The starting design is an antibody Fv that sits against a group of helices and neighbouring loops on its target, a bacterial ParB/Sulfiredoxin domain-containing protein. All structures, and the effect of every change, are inferred from computational prediction rather than measured. Residues are numbered sequentially along each chain, and those of the antibody are marked VH or VL.

Target sequence: MPVIDLAWHLDLPFWANGGKPFKVRPSAVAADRSRYPAQWERTMAADLRFALHARTRSTGQVVILDGIHRLLKASILGWPTVNVRLLTEADLDDIAIAAPR

Starting design: VH: QVQLVQSGAEVRKPGASTKVSCKASGYTFTKSLMHWVRQAPGQGLEWMGIINLLIKIITYAQKLQGRVTMTRDTSTSTVYMELSSLRSEDTAVYYCARGGYRGTIPGGLIDYWGQGTLVTVSS VL: QSVLTQPSSVSGTPGQRVTISCSGSSSNIGAFDVNWYQQLPGTAPKLLIYGNSNRRSGVPDRFSGSKSGTSASLAISGLQSEDEADYYCAAADESTVDVVFGGGTKLTVL

Backbone model:
Amino acid sequence: MPVIDLAWHLDLPFWANGGKPFKVRPSAVAADRSRYPAQWERTMAADLRFALHARTRSTGQVVILDGIHRLLKASILGWPTVNVRLLTEADLDDIAIAAPR
Amino acid sequence: QVQLVQSGAEVRKPGASTKVSCKASGYTFTKSLMHWVRQAPGQGLEWMGIINLLIKIITYAQKLQGRVTMTRDTSTSTVYMELSSLRSEDTAVYYCARGGYRGTIPGGLIDYWGQGTLVTVSS
Amino acid sequence: QSVLTQPSSVSGTPGQRVTISCSGSSSNIGAFDVNWYQQLPGTAPKLLIYGNSNRRSGVPDRFSGSKSGTSASLAISGLQSEDEADYYCAAADESTVDVVFGGGTKLTVL
């Protein structure tokens, strides 16, 4: 799946800062590794062999559910595409039960 | 046919800033990466950072974090590198260089280089 | 001090074969392809070899690259006076995503 179609996720404040959720953009972590060392370390530890998990909105837009660190690493490395697995409603129900957060 | 044309040589005093431009032609500007690499006189190559021009993801070398800023202007197909708080050890030729995507395990390829911009920092 | 280790100089006579070594680690050469750059005196570097062993278009076939484990090598057969230049190996690093260069090797043609 083209990284350009997913890159909008990198400019949203998905990650916590100082215990407050939704404060840090992944793009800000890429630009300032010393300010965000934990998120930088998670990004560098990401394994690009594994597909991102996503779902499709009713509008057709693909939304990432898991793998923002993998997307950021791929984007820094300049990968044109990433592997994406589109999850079904059954898959989403299984994940919600097994992963409380 | 790919060309990267950089701005001219500069002389700066310690503590000042410098901003080097790099104008690209002969390819689709936004479908590539741009690296900046510098070379002090008689020394080797030092990577400074990268900008993904398609999605504007920017990463700087840790050594230069806080002093370097990279920006783009897609309307003129130009990338800028600004280095602040200049020191004598920042005297170098500064290159912009296009990132490529080839090989078995891609990443880190630089396939075209600008002509270089000498920045001299002297008191 | 460079992340990748190259000899500081190598010399040969016309017609000889010379090699330039490049030693790295599992996080760079072990994880990513090695690229080689040639820098003629007073000029910008130019891509010579990419993807460990692929010659760029216009590069003579007397230039060859190889990789084994965490080390890479550039070989130049049939050495010519115009080959006198600085040569750099480079790779991405998995732990930082930085591009890391060797310290460069000055090739002198005697």

CDR-H2 lies at the centre of the interface. VH Ile55 rests against target Val3, Ile4, Ala7 and Ser75, and VH Ile57 against target Leu10, Ser27 and Ile76. VH Asn52 hydrogen bonds to the backbone of target Ser75, while the main chain of VH Ile58 pairs with that of target Ala31. In CDR-H3, VH Tyr101 leans on target Trp79 and Pro80. In CDR-L3, VL Val97 covers a largely hydrophobic patch around target Met44, and VL Asp98 forms a salt bridge with target Arg33. Each variant is made from, and compared with, the best design so far, called the parent.

The first variant changes VH asparagine 52 to arginine and VL glutamate 94 to aspartate, and is predicted to associate far less readily than the parent. It cannot be placed reliably on the target, so its contacts are unknown. VL Glu94 only grazes target Met44 and Lys73, which makes the VH change the likelier cause: arginine is probably too long to reproduce the asparagine's bond to target Ser75.

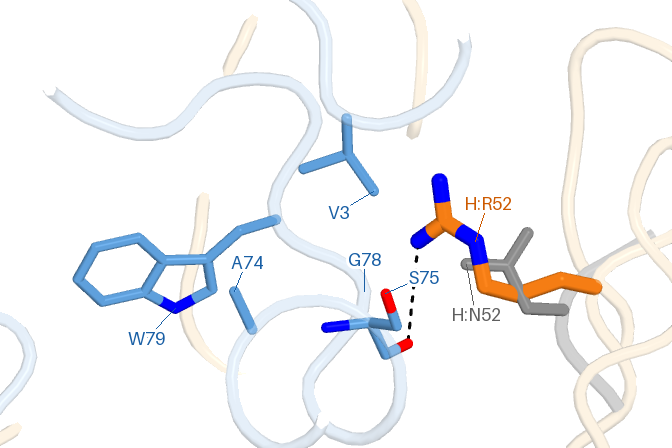
VH asparagine 52 to arginine near target Ser75, Gly78 and Trp79, with the old side chain in gray, the new one in orange and target residues in blue. In every panel, a dashed line is a polar contact in that particular model; the text follows the consensus of the predictions, so the two can differ.

Changing VH proline 106 to methionine and VL serine 95 to threonine gives a binder expected to be looser than the parent. No dependable bound structure emerges. The proline only brushes target Trp79, and the serine target Trp40 and Met44, so contacts explain little. Proline restricts the backbone, however, and may help to shape CDR-H3.

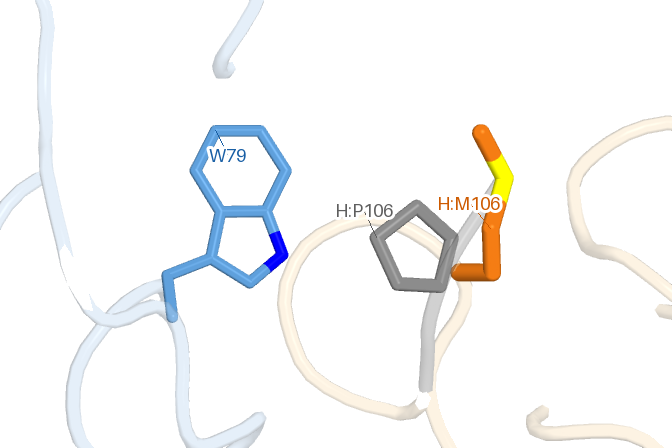
VH proline 106 to methionine beside target Trp79.

With VH isoleucine 57 changed to valine and VL aspartate 33 to asparagine, predicted binding is greatly reduced. The position of the Fv becomes uncertain. Valine is a carbon smaller and may underfill the space between target Leu10, Ser27 and Ile76. VL Asp33 makes no lasting contact, although an effect of removing its charge cannot be excluded.

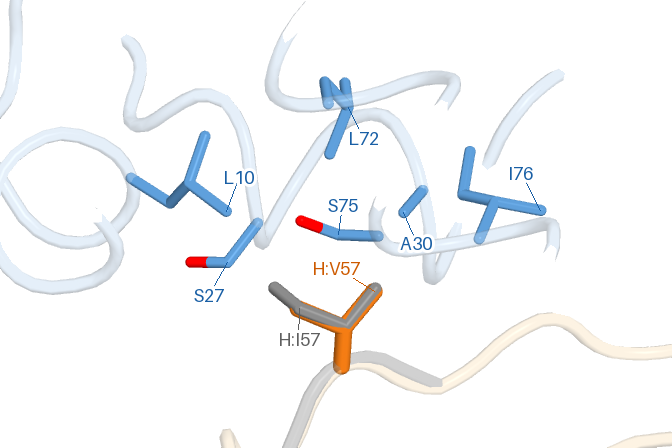
VH isoleucine 57 to valine among target Leu10, Ser27, Leu72 and Ile76.

Modelling VH isoleucine 57 to threonine with VL valine 97 to serine suggests much poorer binding. The complex is not well defined. In the parent, VL Val97 meets target Trp40, Met44, Lys73, Ile76 and Leu77, so both changes put smaller, polar side chains into mostly nonpolar surroundings, plausibly weakening the packing of both chains at once.

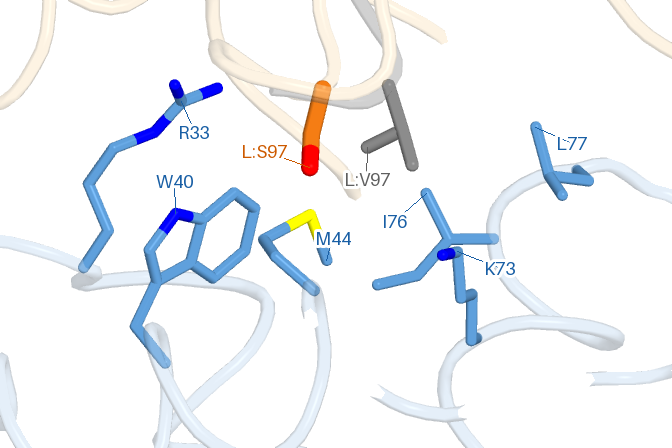
VL valine 97 to serine, superimposed on the parent's pose, near target Trp40, Met44, Ile76 and Leu77.

The variant combining VH leucine 54 to glutamate, VH glycine 108 to isoleucine and VL valine 97 to threonine is predicted to bind more strongly, and becomes the parent. VH Glu54 keeps the leucine's contact with target Ile4. VH Ile108 reaches target Leu77, where glycine has no side chain to offer, while VL Thr97 retains only target Met44 and Leu77. Elsewhere, VH Ile57 gains target Ser75 and VH Tyr60 gains target Ala31, whereas VH Gln62 leaves target Arg33 and VL Phe32 leaves target Leu77. The isoleucine's new hydrophobic contact is a reasonable explanation, but the three changes cannot be separated.

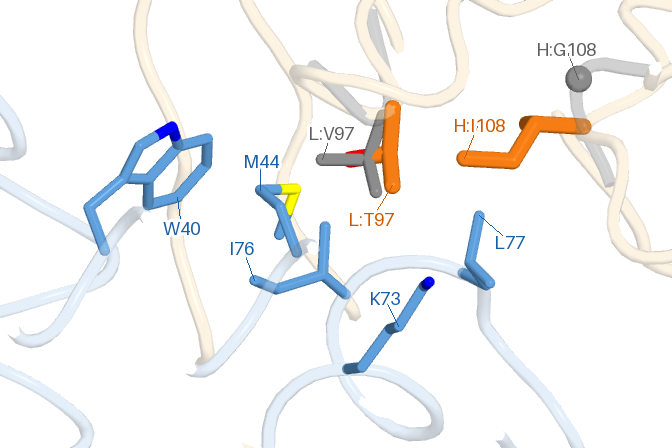
VL valine 97 to threonine and VH glycine 108 to isoleucine around target Trp40, Met44 and Leu77.

For VH isoleucine 57 to leucine, VH glycine 100 to isoleucine and VH glycine 103 to arginine together, the computed effect on binding is negative. VH Leu57 trades target Leu10 for Ala30, VH Ile100 finds no steady partner, and VH Arg103 merely skims target Pro80. VH Tyr101 gains target Gly78, VL Phe32 regains target Leu77, and VL Glu94 forms a salt bridge with target Lys73. Against this, VH Leu33 loses target Gly78 and VH Asn52 loses its bond to target Ser75, losses that may outweigh the gains.

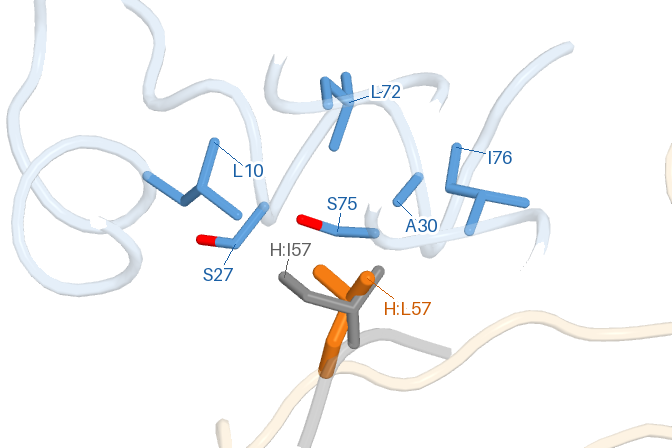
VH isoleucine 57 to leucine among target Leu10, Ala30, Leu72 and Ile76.

A variant with VH asparagine 52 to valine, VH isoleucine 55 to leucine and VH isoleucine 58 to proline is expected to associate much less readily. It has no trustworthy pose. Valine cannot supply the side-chain hydrogen bond to target Ser75, and leucine alters the shape presented to target Ile4 and Ala7. Proline, which lacks an amide hydrogen, could disrupt the main-chain pairing with target Ala31.

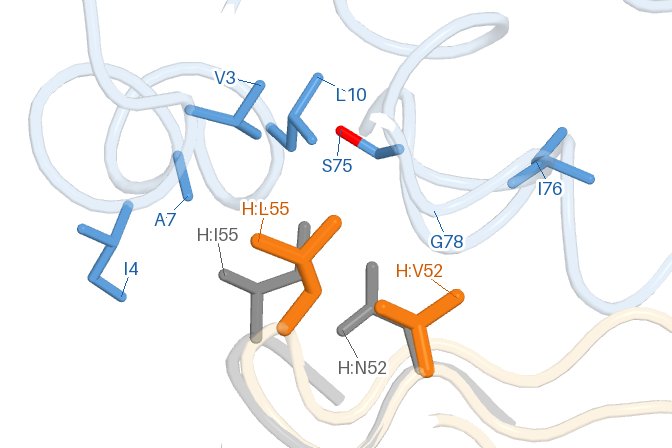
VH isoleucine 55 to leucine and VH asparagine 52 to valine, superimposed on the parent's pose, near target Ile4, Ala7 and Ser75.

Changing VH tyrosine 101 to arginine and VH isoleucine 105 to valine leaves predicted affinity roughly on par with the parent, which is retained. VH Arg101 gives up the tyrosine's contact with target Pro80 and settles nowhere else. VH Val105 newly meets target Leu77, and VH Thr59 gains target Ala30 and Ile76, so losses and gains may cancel.

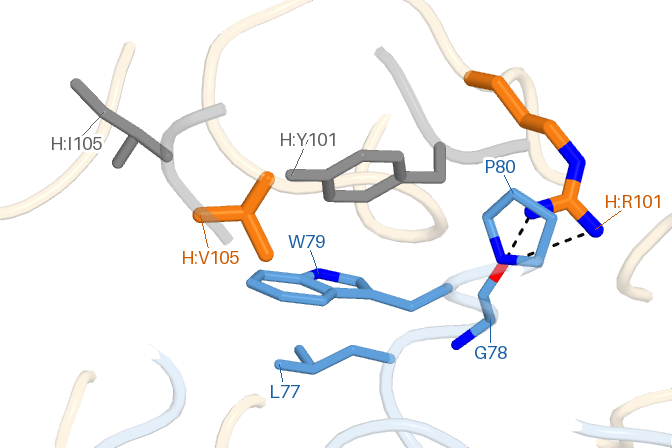
VH tyrosine 101 to arginine and VH isoleucine 105 to valine along target Leu77 to Pro80.

With VH tyrosine 101 to arginine and VH glycine 103 to arginine applied, modelled binding is enhanced, and both changes pass into the new parent. VH Arg101 now lies against target Gly78 and Pro80 and hydrogen bonds to the Gly78 backbone. VH Arg103, replacing a glycine with no stable contact, rests on target Trp79 and bonds to the backbone of target Thr81. Arginine seems suited to this loop because its long stem can pack while its guanidinium group donates hydrogen bonds to exposed carbonyls.

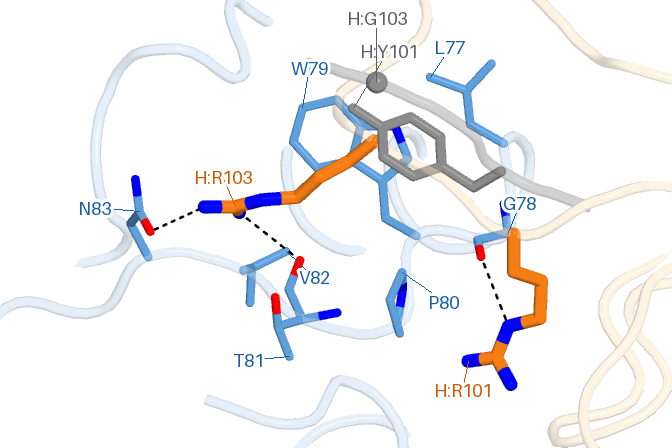
VH tyrosine 101 to arginine and VH glycine 103 to arginine along target Leu77 to Asn83.

Modelling VH asparagine 52 to leucine with VL threonine 97 to valine points to far poorer binding. No clear docking arrangement is found. Valine already serves at VL 97 in the starting design, so suspicion falls on the leucine, which resembles asparagine in size but has no polar group for target Ser75.

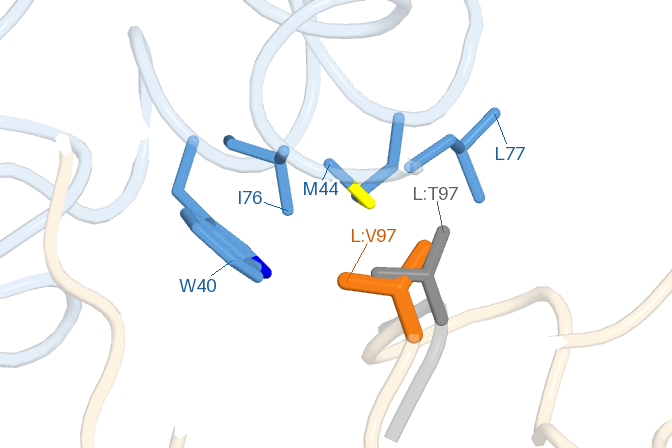
VL threonine 97 to valine beside target Trp40, Met44, Ile76 and Leu77.

The variant carrying VH arginine 101 to tyrosine, VH isoleucine 105 to valine and VL aspartate 98 to asparagine is predicted to bind much less strongly. Its placement is unresolved. The changes remove both the arginine that bonds to target Gly78 and the charge that pairs with target Arg33. Since VH Tyr101 and VH Val105 each occur in earlier, well-defined complexes, the lost salt bridge is a plausible cause, though it is not isolated.

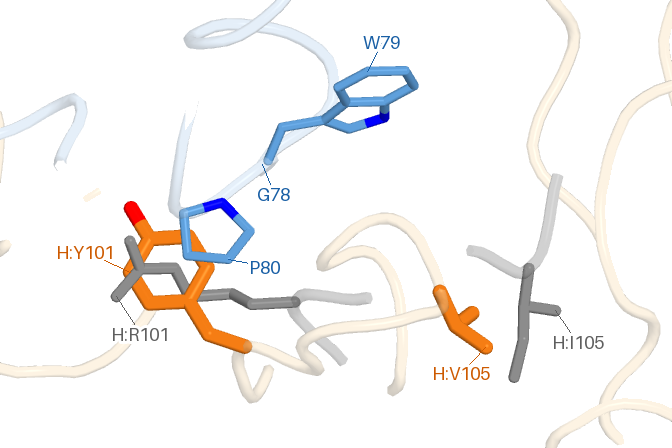
VH arginine 101 to tyrosine and VH isoleucine 105 to valine near target Gly78, Trp79 and Pro80.

For VH isoleucine 55 to phenylalanine with VH isoleucine 57 to methionine, the computed effect on binding is strongly negative. New contacts cannot be assigned. Both isoleucines fit against target helices, where an aromatic ring may crowd target Ala7 and Ser75, and a flexible methionine may match target Leu72 and Ile76 less well than a branched side chain.

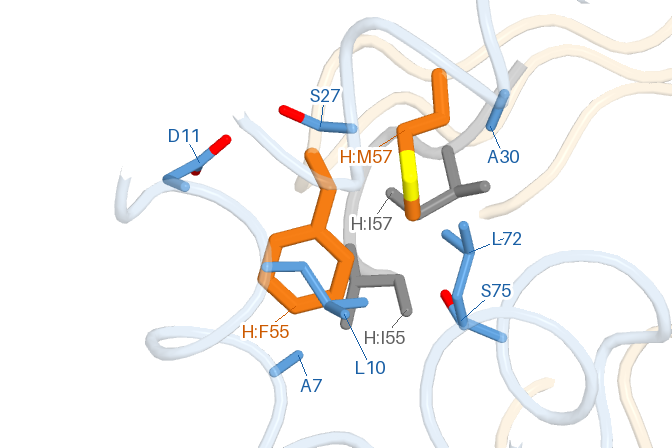
VH isoleucine 57 to methionine and VH isoleucine 55 to phenylalanine among target Ala7, Leu10, Leu72 and Ser75.

A variant with VH isoleucine 57 to alanine and VL serine 95 to asparagine is expected to associate far less readily. It finds no convincing position on the target. VL Ser95 is peripheral in the parent, whereas alanine at VH 57 would probably vacate much of the pocket lined by target Leu10, Ser27, Leu72, Ser75 and Ile76.

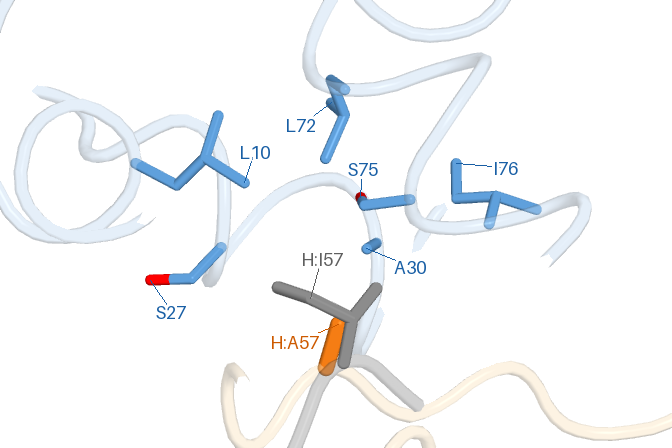
VH isoleucine 57 to alanine among target Leu10, Ser27, Leu72 and Ile76.

Changing VH threonine 59 to tyrosine and VL threonine 97 to serine yields a binder predicted to be much looser. Its bound geometry is uncertain. VH Thr59 sits among target Ala30, Trp40 and Ile76, where tyrosine may not fit. Serine at VL 97 lacks a methyl group that probably helps threonine meet target Met44 and Leu77.

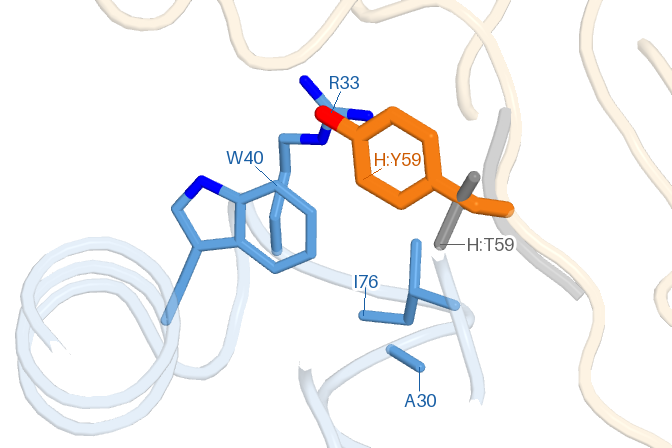
VH threonine 59 to tyrosine, superimposed on the parent's pose, near target Ala30, Arg33, Trp40 and Ile76.

With VH leucine 33 changed to valine, VH isoleucine 57 to tryptophan and VH arginine 103 to leucine, modelled binding is sharply reduced. There is no reliable complex to inspect, and each change could contribute. Valine may fall short of target Gly78, tryptophan probably overfills the pocket by target Leu72, and leucine cannot replace the arginine's hydrogen bond to target Thr81.

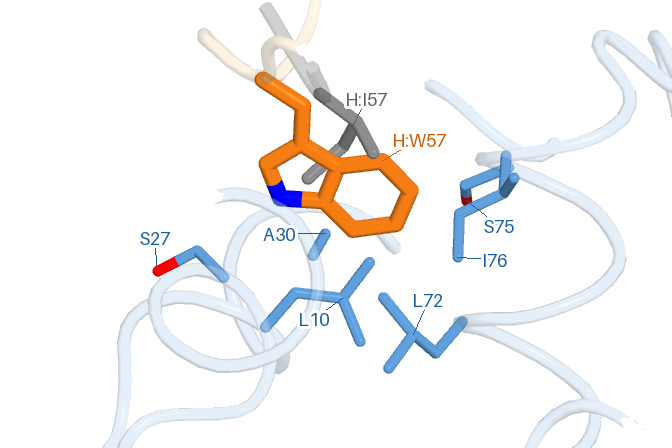
VH isoleucine 57 to tryptophan among target Leu10, Ser27, Leu72 and Ile76.

Modelling VH arginine 103 to alanine, VL serine 95 to methionine and VL threonine 97 to alanine suggests poorer binding. VH Ala103 loses target Trp79 and Thr81, VL Ala97 keeps target Met44 but not Leu77, and VL Met95 only grazes target Met44. VH Thr59, Gln62 and Gln65 gain contacts with target Ala30, Arg33 and Asp32 respectively, yet the unchanged VH Ile57 parts from target Leu72, Ser75 and Ile76. Trimming the outer contacts may therefore let the centre of the interface shift.

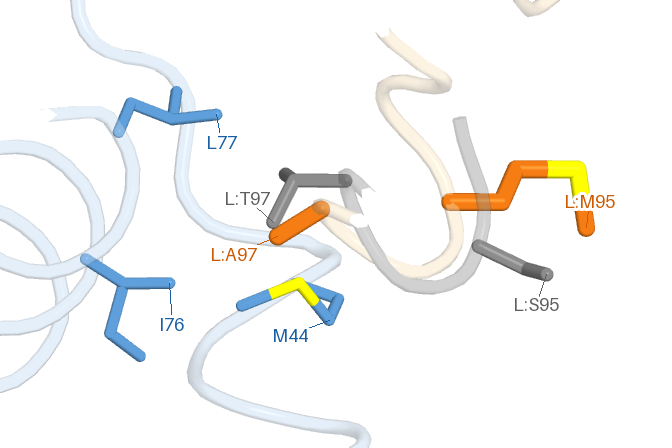
VL threonine 97 to alanine and VL serine 95 to methionine near target Met44, Ile76 and Leu77.

The variant with VH isoleucine 57 to leucine and VH glycine 100 to isoleucine is predicted to bind more strongly, and replaces the parent. VH Leu57 again exchanges target Leu10 for Ala30 while keeping Ser27, Leu72, Ser75 and Ile76, and VH Ile100 has no persistent contact, so the contacts do not clearly explain the gain. This design differs from the earlier, less favoured VH Leu57 variant only in having arginine rather than tyrosine at VH 101, which isolates a benefit of that arginine in this background.

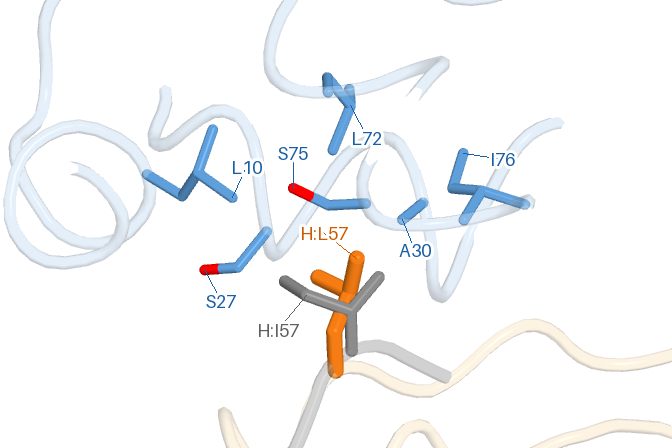
VH isoleucine 57 to leucine beside target Leu10, Ser27, Ala30, Leu72, Ser75 and Ile76.

This last variant is the best overall, with a confidently modelled interface and far better predicted binding than the starting design. It carries VH Glu54, Leu57, Ile100, Arg101, Arg103 and Ile108, together with VL Thr97.

Final design: VH: QVQLVQSGAEVRKPGASTKVSCKASGYTFTKSLMHWVRQAPGQGLEWMGIINLEIKLITYAQKLQGRVTMTRDTSTSTVYMELSSLRSEDTAVYYCARGIRRRTIPGILIDYWGQGTLVTVSS VL: QSVLTQPSSVSGTPGQRVTISCSGSSSNIGAFDVNWYQQLPGTAPKLLIYGNSNRRSGVPDRFSGSKSGTSASLAISGLQSEDEADYYCAAADESTTDVVFGGGTKLTVL

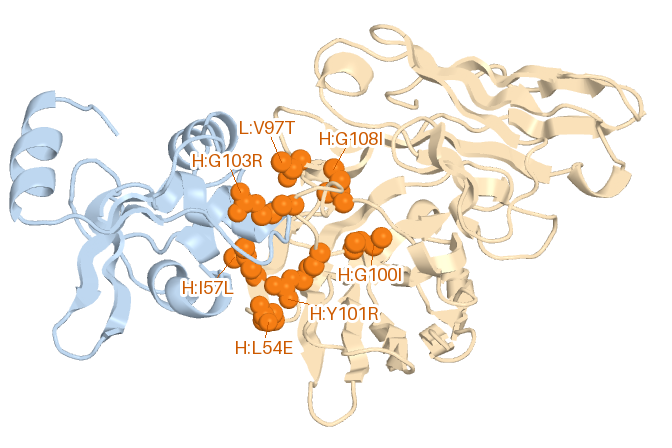
The whole final complex, with the target in pale blue, the binder in pale orange and the side chains that differ from the start as orange spheres.

For this target, the predictions favour a closely fitted CDR-H2. They prefer isoleucine or leucine at VH 57 against target Leu72 and Ile76, and retain isoleucine at VH 55, a compact threonine at VH 59, asparagine at VH 52 for the backbone of target Ser75, and a main chain at VH 58 free to pair with target Ala31. Around this core they favour arginines at both VH 101 and VH 103 along the target loop from Gly78 to Asn83, threonine or valine at VL 97 against target Met44 and Leu77, and aspartate at VL 98 opposite target Arg33.

They disfavour variants that replace VH Asn52, put small, polar, unbranched or aromatic side chains at VH 57, add rings at VH 55 or VH 59, or neutralise VL Asp98. Because these changes are all made in combination, each preference is an inference, and the same change can fare differently as its neighbours change.